Reading an antibody interface on a LytTR regulator, one replacement at a time

The surface that this binder covers is a mostly greasy patch with charged residues around it. Ile109, Val110, Leu112, Leu114, Leu144 and Ile146 of the target supply the nonpolar part, while Lys74, Lys107, Arg111, Glu123 and His127 supply charge and polarity. The target is a LytTR family transcriptional regulator from Eubacteriales, and the binder is an antibody Fv made of a VH and a VL chain. Everything below, structures and outcomes alike, is computed by a structure prediction model; none of it has been tested in the laboratory.

Target sequence: MQVEVKIDENVKDPKIIIVADKMTDEIGALVQSLSASYPKVIAGFSGDEVRLLEESEIVRIYAANQKVYAQTAKREYILRPRLYELEERLNKRLFVRISNSEIINLKKIVRLDLSMSGTICVELNNHTTAYVSRRYVTKIKQALGI

Starting binder: VH: QVQLQQPGTDLVKPGASVKLSCKASGYGIIFLTMHWVKQRPGQGLEWIGNIFLVLGDANQNEKFKNKATLTVDKSSSTAYMHLSSLTSEDSAVYYCAIGSHKLEYWGQGTTLTVSS VL: DIVMTQSQKFMSTSVGDRVSVTCKASQNVNNYLAWYQQKPGQSPKALIYSASNRYSGVPDRFTGSGSGTDFTLTISDVQSEDLTEYFCEQYYDEPYTFGGGTKLEIK

The predicted pose of the binder on its target:
């Protein structure tokens, strides 16, 4: 792997550019390692595209089909960390686990429905509906102050 | 039955600030998001922003970022919009609206007049 | 910002007619489209959400249709109280935006 450093007086924030002919597991691992040094971003993967997602753009995170996904307002990305690792890493004032398979961003909630027995229905600002499993109802109520 | 109560009129001088109120009543109202909408005379409707009442989390149209501040008093279920540095461009009817489907129930509106 | 266009500002109709008010979004808003009625001196009244769902208490003569970018509010058997102004609104993405309005007038 060839490494170059270019200094440009007009750049306010440093950037890292990886130039390759295709996305590989080695490149994905490198991006994941670099993103771990920036505590408010998480690497998201969509095909050969990789993006560093800020916590503020993540609406929800869920596990399905042995993969972990993050949803933003418009798109969905694969995350490499497991759900429990994300629960530990993410800002606990903003993210709450609502089931064995799902974490939501409290800042993205636009409606709650408590009329259903044993669960809470949550509407998020990307028009997604999430359901809090019974084991997690007390936890989300504490996080919401209700 | 959801009801929203707004003061009917307010008259203020240029450069001043004003705090507009919207008192909400109804079952489960604090678990909804309140929206604010501006309508200038003869003009269309313009979304200012919203606030999730139970958490007090506000999102605003970038156009109003430095003009409007949205807050809530959860104990009285009253939402507030603070408008600063008032000019004649701020003269309008200001509505609050709420519901499970966003702008379902509307207040009667507060007519704000900014006059020197 | 998503621009909502109601191309006809005024439309002439008669009591008992069928009239269609159109609304076009500058980009896809799926079905996150609402319709409102506003009479002079009054606040808006919600008619339709999710492009086609009537709110409780809204007469059956109001029908919403469309998805994506092209939406229509159809009023069958127009009543005299329907001769007023109608706005569309997208709530797909913030900032939420309204159409410029369409006033229904007596022919």
């Amino acid at each position: 792997m060839q490494v170059e450093v270019k200094i440009d007086e007009n750049v306010k924030d440093p950037k890292i550019i990886i130039v390759a002919d295709k996305m590989t597991d080695e490149i994905g691992a490198l991006v994941q390692s670099l993103s771990a040094s920036y505590p408010k971003v998480i690497a998201g993967f969509s095909g050969d595209e990789v993006r560093l997602l800020e916590e503020s753009e993540i609406v929800r995170i869920y596990a399905a089909n042995q993969k972990v996904y993050a949803q933003t307002a418009k798109r969905e990305y694969i995350l490499r960390p497991r759900l429990y690792e994300l629960e530990e890493r993410l800002n606990k004032r903003l993210f709450v686990r609502i089931s064995n398979s799902e974490i939501i961003n409290l800042k993205k909630i636009v409606r709650l429905d408590l009329s259903m027995s044993g669960t809470i229905c949550v509407e998020l600002n990307n028009h997604t509906t999430a359901y809090v499993s019974r084991r997690y109802v007390t936890k989300i109520k504490q996080a919401l102050g209700i | 039955q959801v009801q929203l109560q707004q003061p009917g009129t307010d008259l203020v001088k240029p450069g001043a600030s004003v705090k507009l109120s919207c008192k909400a009543s109804g079952y489960g109202i604090i678990f909804l998001t309140m929206h604010w909408v501006k309508q200038r005379p003869g003009q269309g409707l313009e979304w200012i922003g919203n606030i999730f009442l139970v958490l007090g989390d506000a999102n605003q149209n970038e156009k109003f970022k430095n003009k409007a501040t949205l807050t809530v008093d959860k104990s009285s279920s009253t939402a507030y919009m603070h408008l600063s540095s008032l000019t004649s461009e701020d003269s309008a009817v200001y509505y609050c609206a709420i519901g499970s489907h966003k702008l379902e129930y509307w207040g009667q509106g507060t007519t704000l007049t900014v006059s020197s | 910002d998503i621009v909502m266009t109601q191309s006809q500002k005024f439309m002439s109709t008669s009591v008992g007619d069928r009239v269609s008010v159109t609304c076009k979004a500058s980009q896809n808003v799926n079905n996150y489209l609402a319709w409102y009625q506003q009479k002079p001196g009054q606040s808006p009244k919600a008619l339709i959400y999710s492009a086609s769902n009537r709110y409780s208490g809204v007469p059956d003569r109001f029908t919403g249709s469309g998805s994506g970018t092209d939406f229509t509010l159809t009023i069958s058997d127009v009543q005299s109280e329907d001769l007023t102004e109608y706005f569309c609104e997208q709530y797909y993405d913030e900032p939420y935006t309204f159409g410029g309005g369409t006033k229904l007038e007596i022919k």

Residues are numbered sequentially along each chain as shown, not by an antibody numbering scheme. In the starting model, VH Phe31, Phe52 and Leu55 cover the greasy patch, and VH Leu32 lies against Arg111. The side chain of VH Thr33 hydrogen-bonds to the backbone of Val110. Salt bridges join VH Asp57 to Lys107, VH Lys102 to Glu123 and VL Asp93 to Lys74. VL Tyr32, Tyr91 and Tyr92 gather near His127 and Lys74. Each step starts from the running best, which changes only when a variant is predicted to be better.

Step 1. Suppose VH Val54→Leu were introduced into the binder. What would happen to its binding?
Result: It would probably weaken, and by a wide margin in the prediction, so the running best stays as it is. Val54, in CDR-H2, only grazes Leu112, Leu144 and Ile146. With Leu the model no longer settles on a reliable placement, so there are no new contacts to read. The extra bulk may fit poorly here, but that is only an inference.

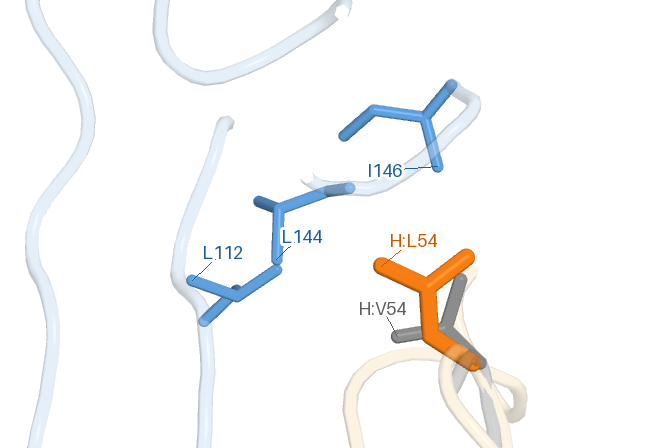
Close-up of VH Val54→Leu laid onto the earlier design's pose, with the old side chain gray, the new one orange and target residues Leu112, Leu144 and Ile146 blue. Only one of the repeated predictions is pictured each time, with dashes for its possible hydrogen bonds; the discussion ignores those that don't recur across predictions.

Step 2. Evaluate how VH Phe31→Leu affects this binder compared with the running best.
Result: It probably underperforms the reference, with a large predicted loss, and is not carried forward. Phe31, in CDR-H1, lies against Leu112, Leu114 and Ile146, and its backbone pairs with that of Leu112. The variant has no dependable modelled pose. Leu is also greasy, so the likely shortfall is the size and flat aromatic face of Phe.

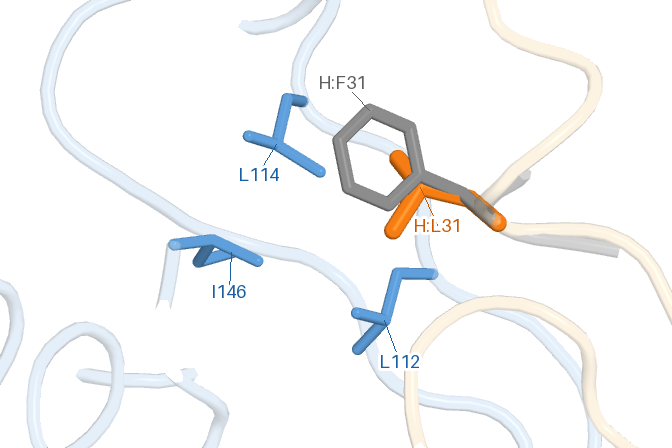
Close-up of VH Phe31→Leu laid onto the earlier design's pose, with target residues Leu112, Leu114 and Ile146.

Step 3. Does VH Phe52→Ala leave binding unchanged?
Result: No, predicted binding goes down, and steeply; the running best keeps Phe52. This CDR-H2 side chain spans Ile109, Val110, Arg111 and Leu112. Ala is far smaller and would probably leave much of that surface uncovered. The model finds no trustworthy placement for the variant.

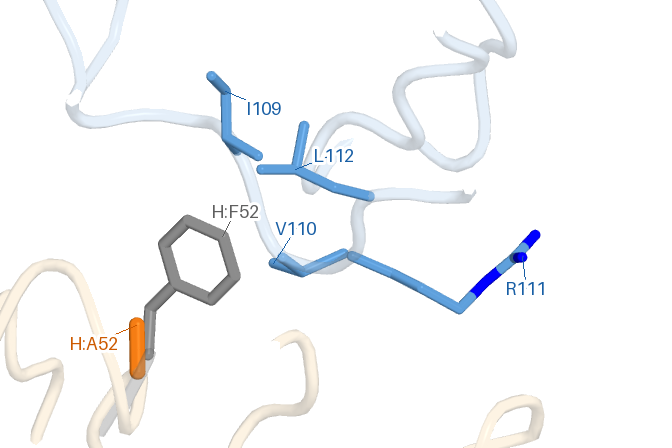
Close-up of VH Phe52→Ala laid onto the earlier design's pose, with target residues Ile109, Val110, Arg111 and Leu112.

Step 4. Is the VL Tyr32→Met + Tyr91→Arg variant an improvement over the running best for binding the target?
Result: No, it's a step backward, and a large one by prediction, so neither replacement is kept. Tyr32 (CDR-L1) and Tyr91 (CDR-L3) both rest on His127, and the backbone of Tyr91 also hydrogen-bonds to it. The pair removes two aromatic rings from around His127, which may be the cause, and the modelled pose becomes unreliable. This step alone cannot say which replacement matters more.

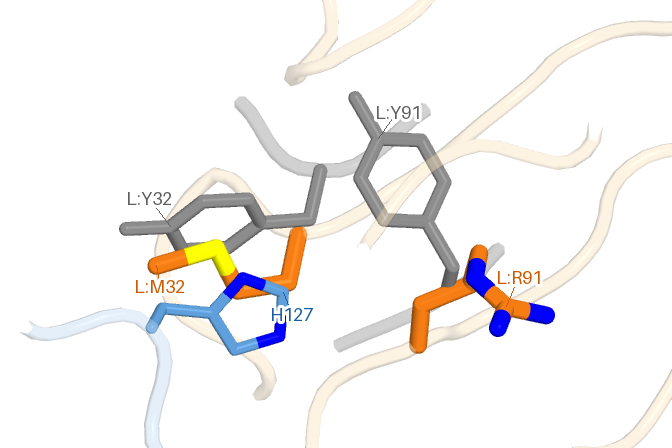
Close-up of VL Tyr32→Met and Tyr91→Arg, with target residue His127.

Step 5. Suppose VL Tyr32→Ser were introduced into the binder. What would happen to its binding?
Result: It would probably weaken, again by a large predicted margin, and Tyr32 stays. Ser keeps a hydroxyl but loses the ring that rests on His127. That suggests the aromatic bulk of Tyr matters here, although the variant has no firm pose in which to check it.

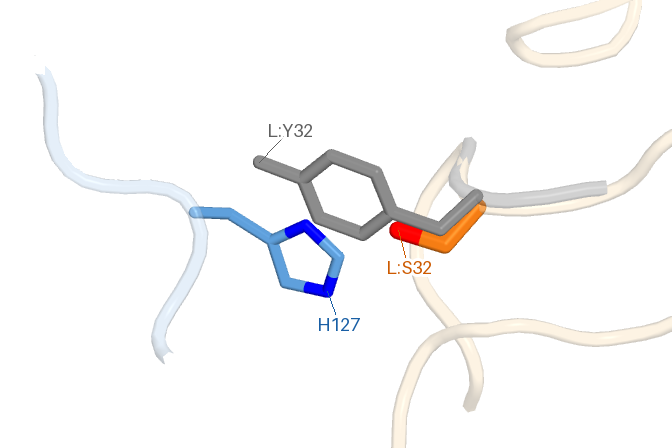
Close-up of VL Tyr32→Ser laid onto the earlier design's pose, with target residue His127.

Step 6. Evaluate how VL Tyr91→Arg, on its own, affects this binder compared with the running best.
Result: It probably matches the reference; with no predicted gain, the running best keeps Tyr91. The side chain's contact with His127 goes, but the hydrogen bond from the residue's backbone remains, which may be why the change is tolerated. Elsewhere VH Ser100 gains contacts with Val110, Arg111 and Glu123, while the VH Lys102 salt bridge to Glu123 and the VL Tyr92 backbone bond to His127 are lost. Set beside step 4, this points to Tyr32→Met as the damaging part of that pair, at least when Arg91 is present.

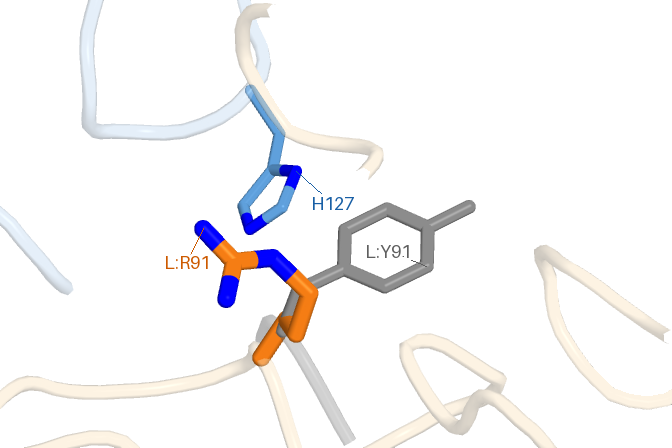
Close-up of VL Tyr91→Arg, with target residue His127.

Step 7. Does VL Tyr32→Thr leave binding unchanged?
Result: No, predicted binding goes down, by a large amount, and the running best is untouched. Thr, like Ser, offers a hydroxyl without a ring, so it probably cannot replace the broad contact of Tyr32 with His127. Once more the model offers no pose to rely on.

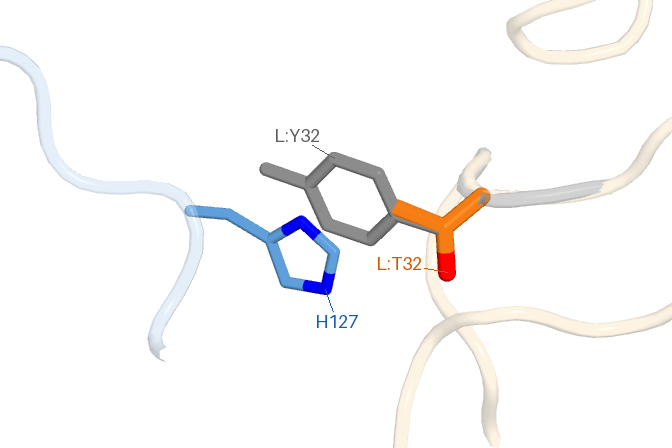
Close-up of VL Tyr32→Thr laid onto the earlier design's pose, with target residue His127.

Step 8. Is the VH Val54→Leu + Ser100→His variant an improvement over the running best for binding the target?
Result: Yes, a predicted improvement, and both replacements enter the running best. Leu54 now rests on Ile146, and His100, in CDR-H3, lies against Arg111, where Val54 and Ser100 made only glancing contact. The larger side chains probably cover more of the target. Leu54 alone fared far worse in step 1, so its value seems to depend on His100, which has not been tried by itself.

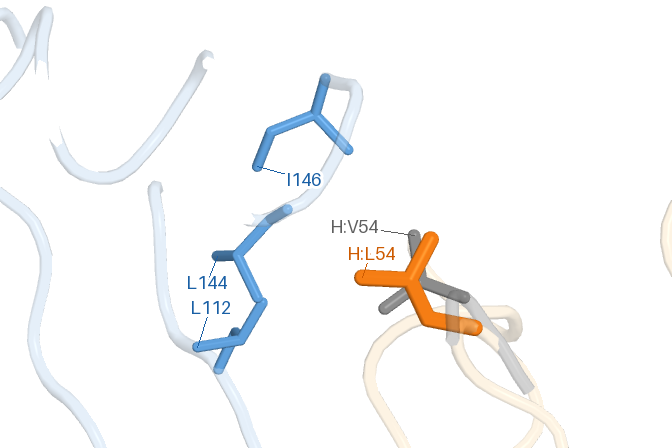
Close-up of VH Val54→Leu, with target residues Leu112, Leu144 and Ile146.

Step 9. Suppose VH Phe52→Met + VL Tyr92→Phe were introduced into the binder. What would happen to its binding?
Result: It would probably weaken, with a large predicted loss, so both original residues stay. Phe52 covers Ile109, Val110 and Leu112; Met is greasy but has no ring. Tyr92 bonds to His127 through its backbone, a bond that Phe could in principle also make. The loss of the ring at 52 is a plausible cause, but the two replacements are not separated and the pose is unreliable.

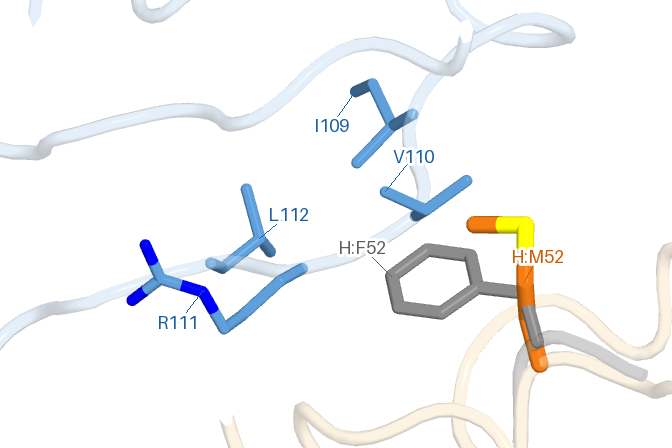
Close-up of VH Phe52→Met laid onto the earlier design's pose, with target residues Ile109, Val110, Arg111 and Leu112.

Step 10. Evaluate how VH Asp57→Arg affects this binder compared with the running best.
Result: It probably outperforms the reference, and Arg57 joins the running best. This is a surprise on charge grounds. Asp57, in CDR-H2, forms a salt bridge with Lys107, whereas Arg carries the same charge as that lysine and keeps only a packing contact. The contacts do not explain the predicted gain.

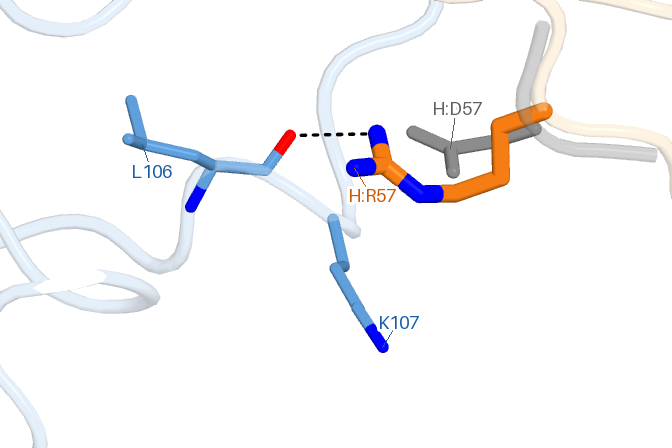
Close-up of VH Asp57→Arg, with target residues Leu106 and Lys107.

Step 11. Does VL Tyr32→Ser + Tyr92→Gly leave binding unchanged?
Result: No, predicted binding goes down, and heavily; neither replacement is kept. Tyr32 loses its ring beside His127, as in step 5, and Gly removes the whole side chain at 92. Ser32 was already harmful alone in the starting background, so it may account for much of the loss. The share due to Gly92 is unknown, and no reliable pose helps to settle it.

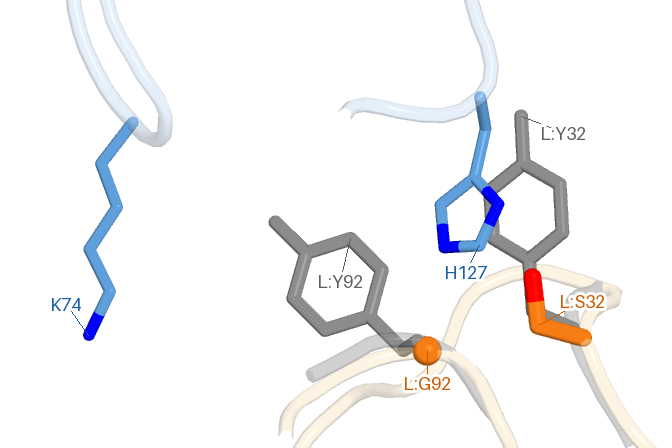
Close-up of VL Tyr32→Ser and Tyr92→Gly, with target residues Lys74 and His127.

Step 12. Is the VH Arg57→Ser variant an improvement over the running best for binding the target?
Result: Yes, a predicted improvement, and Ser57 replaces Arg57 in the running best. The small, neutral Ser still touches Lys107. Nearby, VH Leu54 gains contact with Leu144 and VH Leu55 with Leu106, while VL Tyr91 loses its side-chain contact with His127. The added greasy contact in CDR-H2 may contribute to the gain.

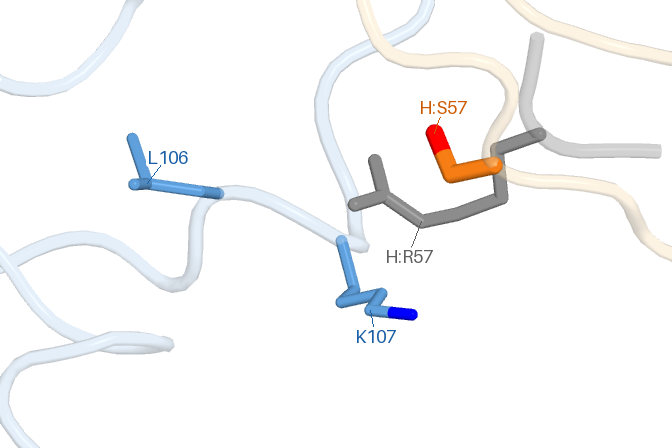
Close-up of VH Arg57→Ser, with target residues Leu106 and Lys107.

Step 13. Suppose VH Thr33→Leu were introduced into the binder. What would happen to its binding?
Result: It would probably weaken, by a large predicted margin, so Thr33 remains. The side chain of Thr33, in CDR-H1, hydrogen-bonds to the backbone of Val110. The side chain of Leu cannot form such a bond, which is the likeliest reason for the loss. The variant's pose is not dependable.

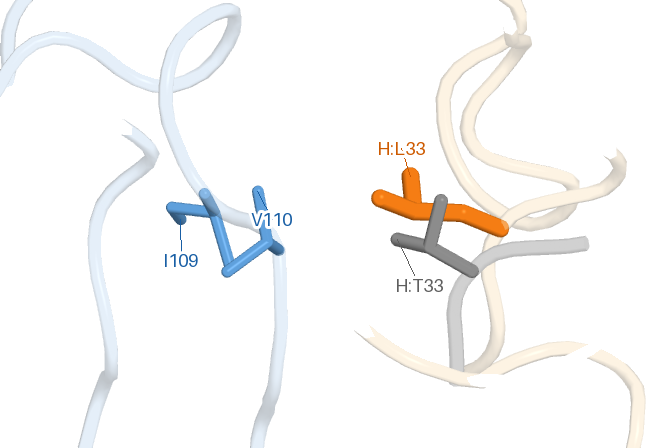
Close-up of VH Thr33→Leu, with target residues Ile109 and Val110.

Step 14. Evaluate how VH Leu32→Asn + His101→Asp affects this binder compared with the running best.
Result: It probably underperforms the reference, and by a large margin, so neither replacement is carried forward. Asn32 only brushes Val110 and Arg111, where Leu32 lay firmly against Arg111. Asp101 gains a hydrogen bond and packing with His127, which His101 did not steadily touch, and His100 gains contacts with Val110 and Glu123. Against that, Leu54 loses Leu144 and Lys102 loses its salt bridge to Glu123. Those losses may outweigh the gains, but the pair leaves the blame unassigned.

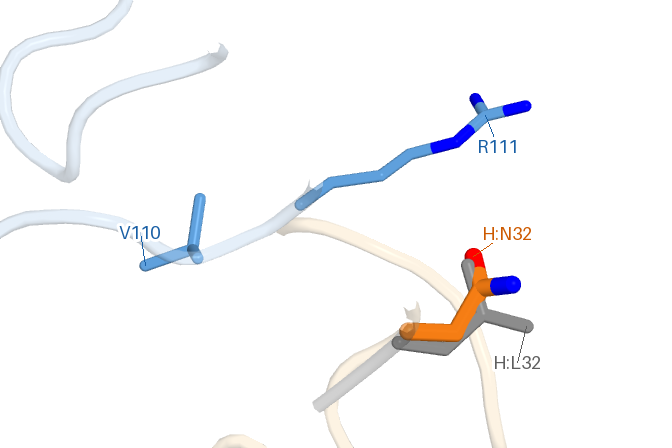
Close-up of VH Leu32→Asn, with target residues Val110 and Arg111.

The overall best is therefore the running best from step 12: the starting binder with VH Val54→Leu, Ser100→His and Asp57→Ser. It is predicted to be far better than the start, with a confidently modelled interface.

Final binder: VH: QVQLQQPGTDLVKPGASVKLSCKASGYGIIFLTMHWVKQRPGQGLEWIGNIFLLLGSANQNEKFKNKATLTVDKSSSTAYMHLSSLTSEDSAVYYCAIGHHKLEYWGQGTTLTVSS VL: DIVMTQSQKFMSTSVGDRVSVTCKASQNVNNYLAWYQQKPGQSPKALIYSASNRYSGVPDRFTGSGSGTDFTLTISDVQSEDLTEYFCEQYYDEPYTFGGGTKLEIK

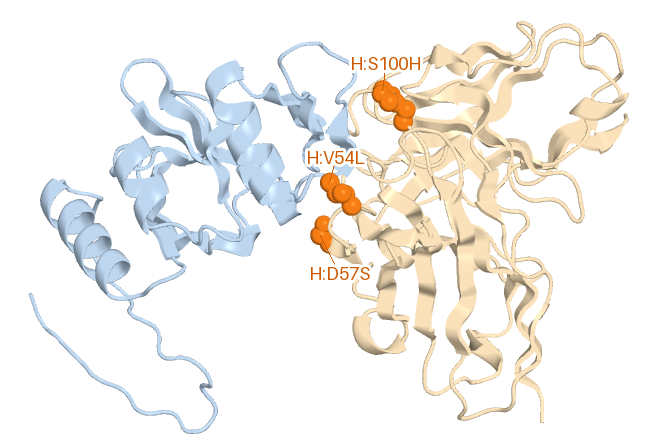
The whole final complex, with the target pale blue, the binder pale orange and the side chains that differ from the start shown as orange spheres.

What does this target want from a binder? The predictions favor large aromatic side chains against its greasy patch: Phe at VH 31, where Leu fails, and Phe at VH 52, where Ala fails and Met fails alongside a second replacement. They favor Leu at VH 54 once His is at VH 100, but not by itself. At VH 33 they favor a side chain that can hydrogen-bond to the backbone of Val110, as Thr does. Beside His127, VL 32 needs Tyr: Ser and Thr fail alone, and Met fails together with Arg91. VL 91 is more forgiving, since Arg keeps the backbone bond. Near Lys107, the predictions rank Ser above Arg and Arg above Asp at VH 57, so an obvious salt bridge is not always the best choice. Leu at VH 32 looks worth keeping, though its only test was in a pair, and VL 92 is equally unresolved. The salt bridges from VH Lys102 to Glu123 and from VL Asp93 to Lys74 persist in the final model, but neither residue was replaced, so their importance remains open. Above all, avoid trimming the aromatic residues at VH 31, VH 52 and VL 32.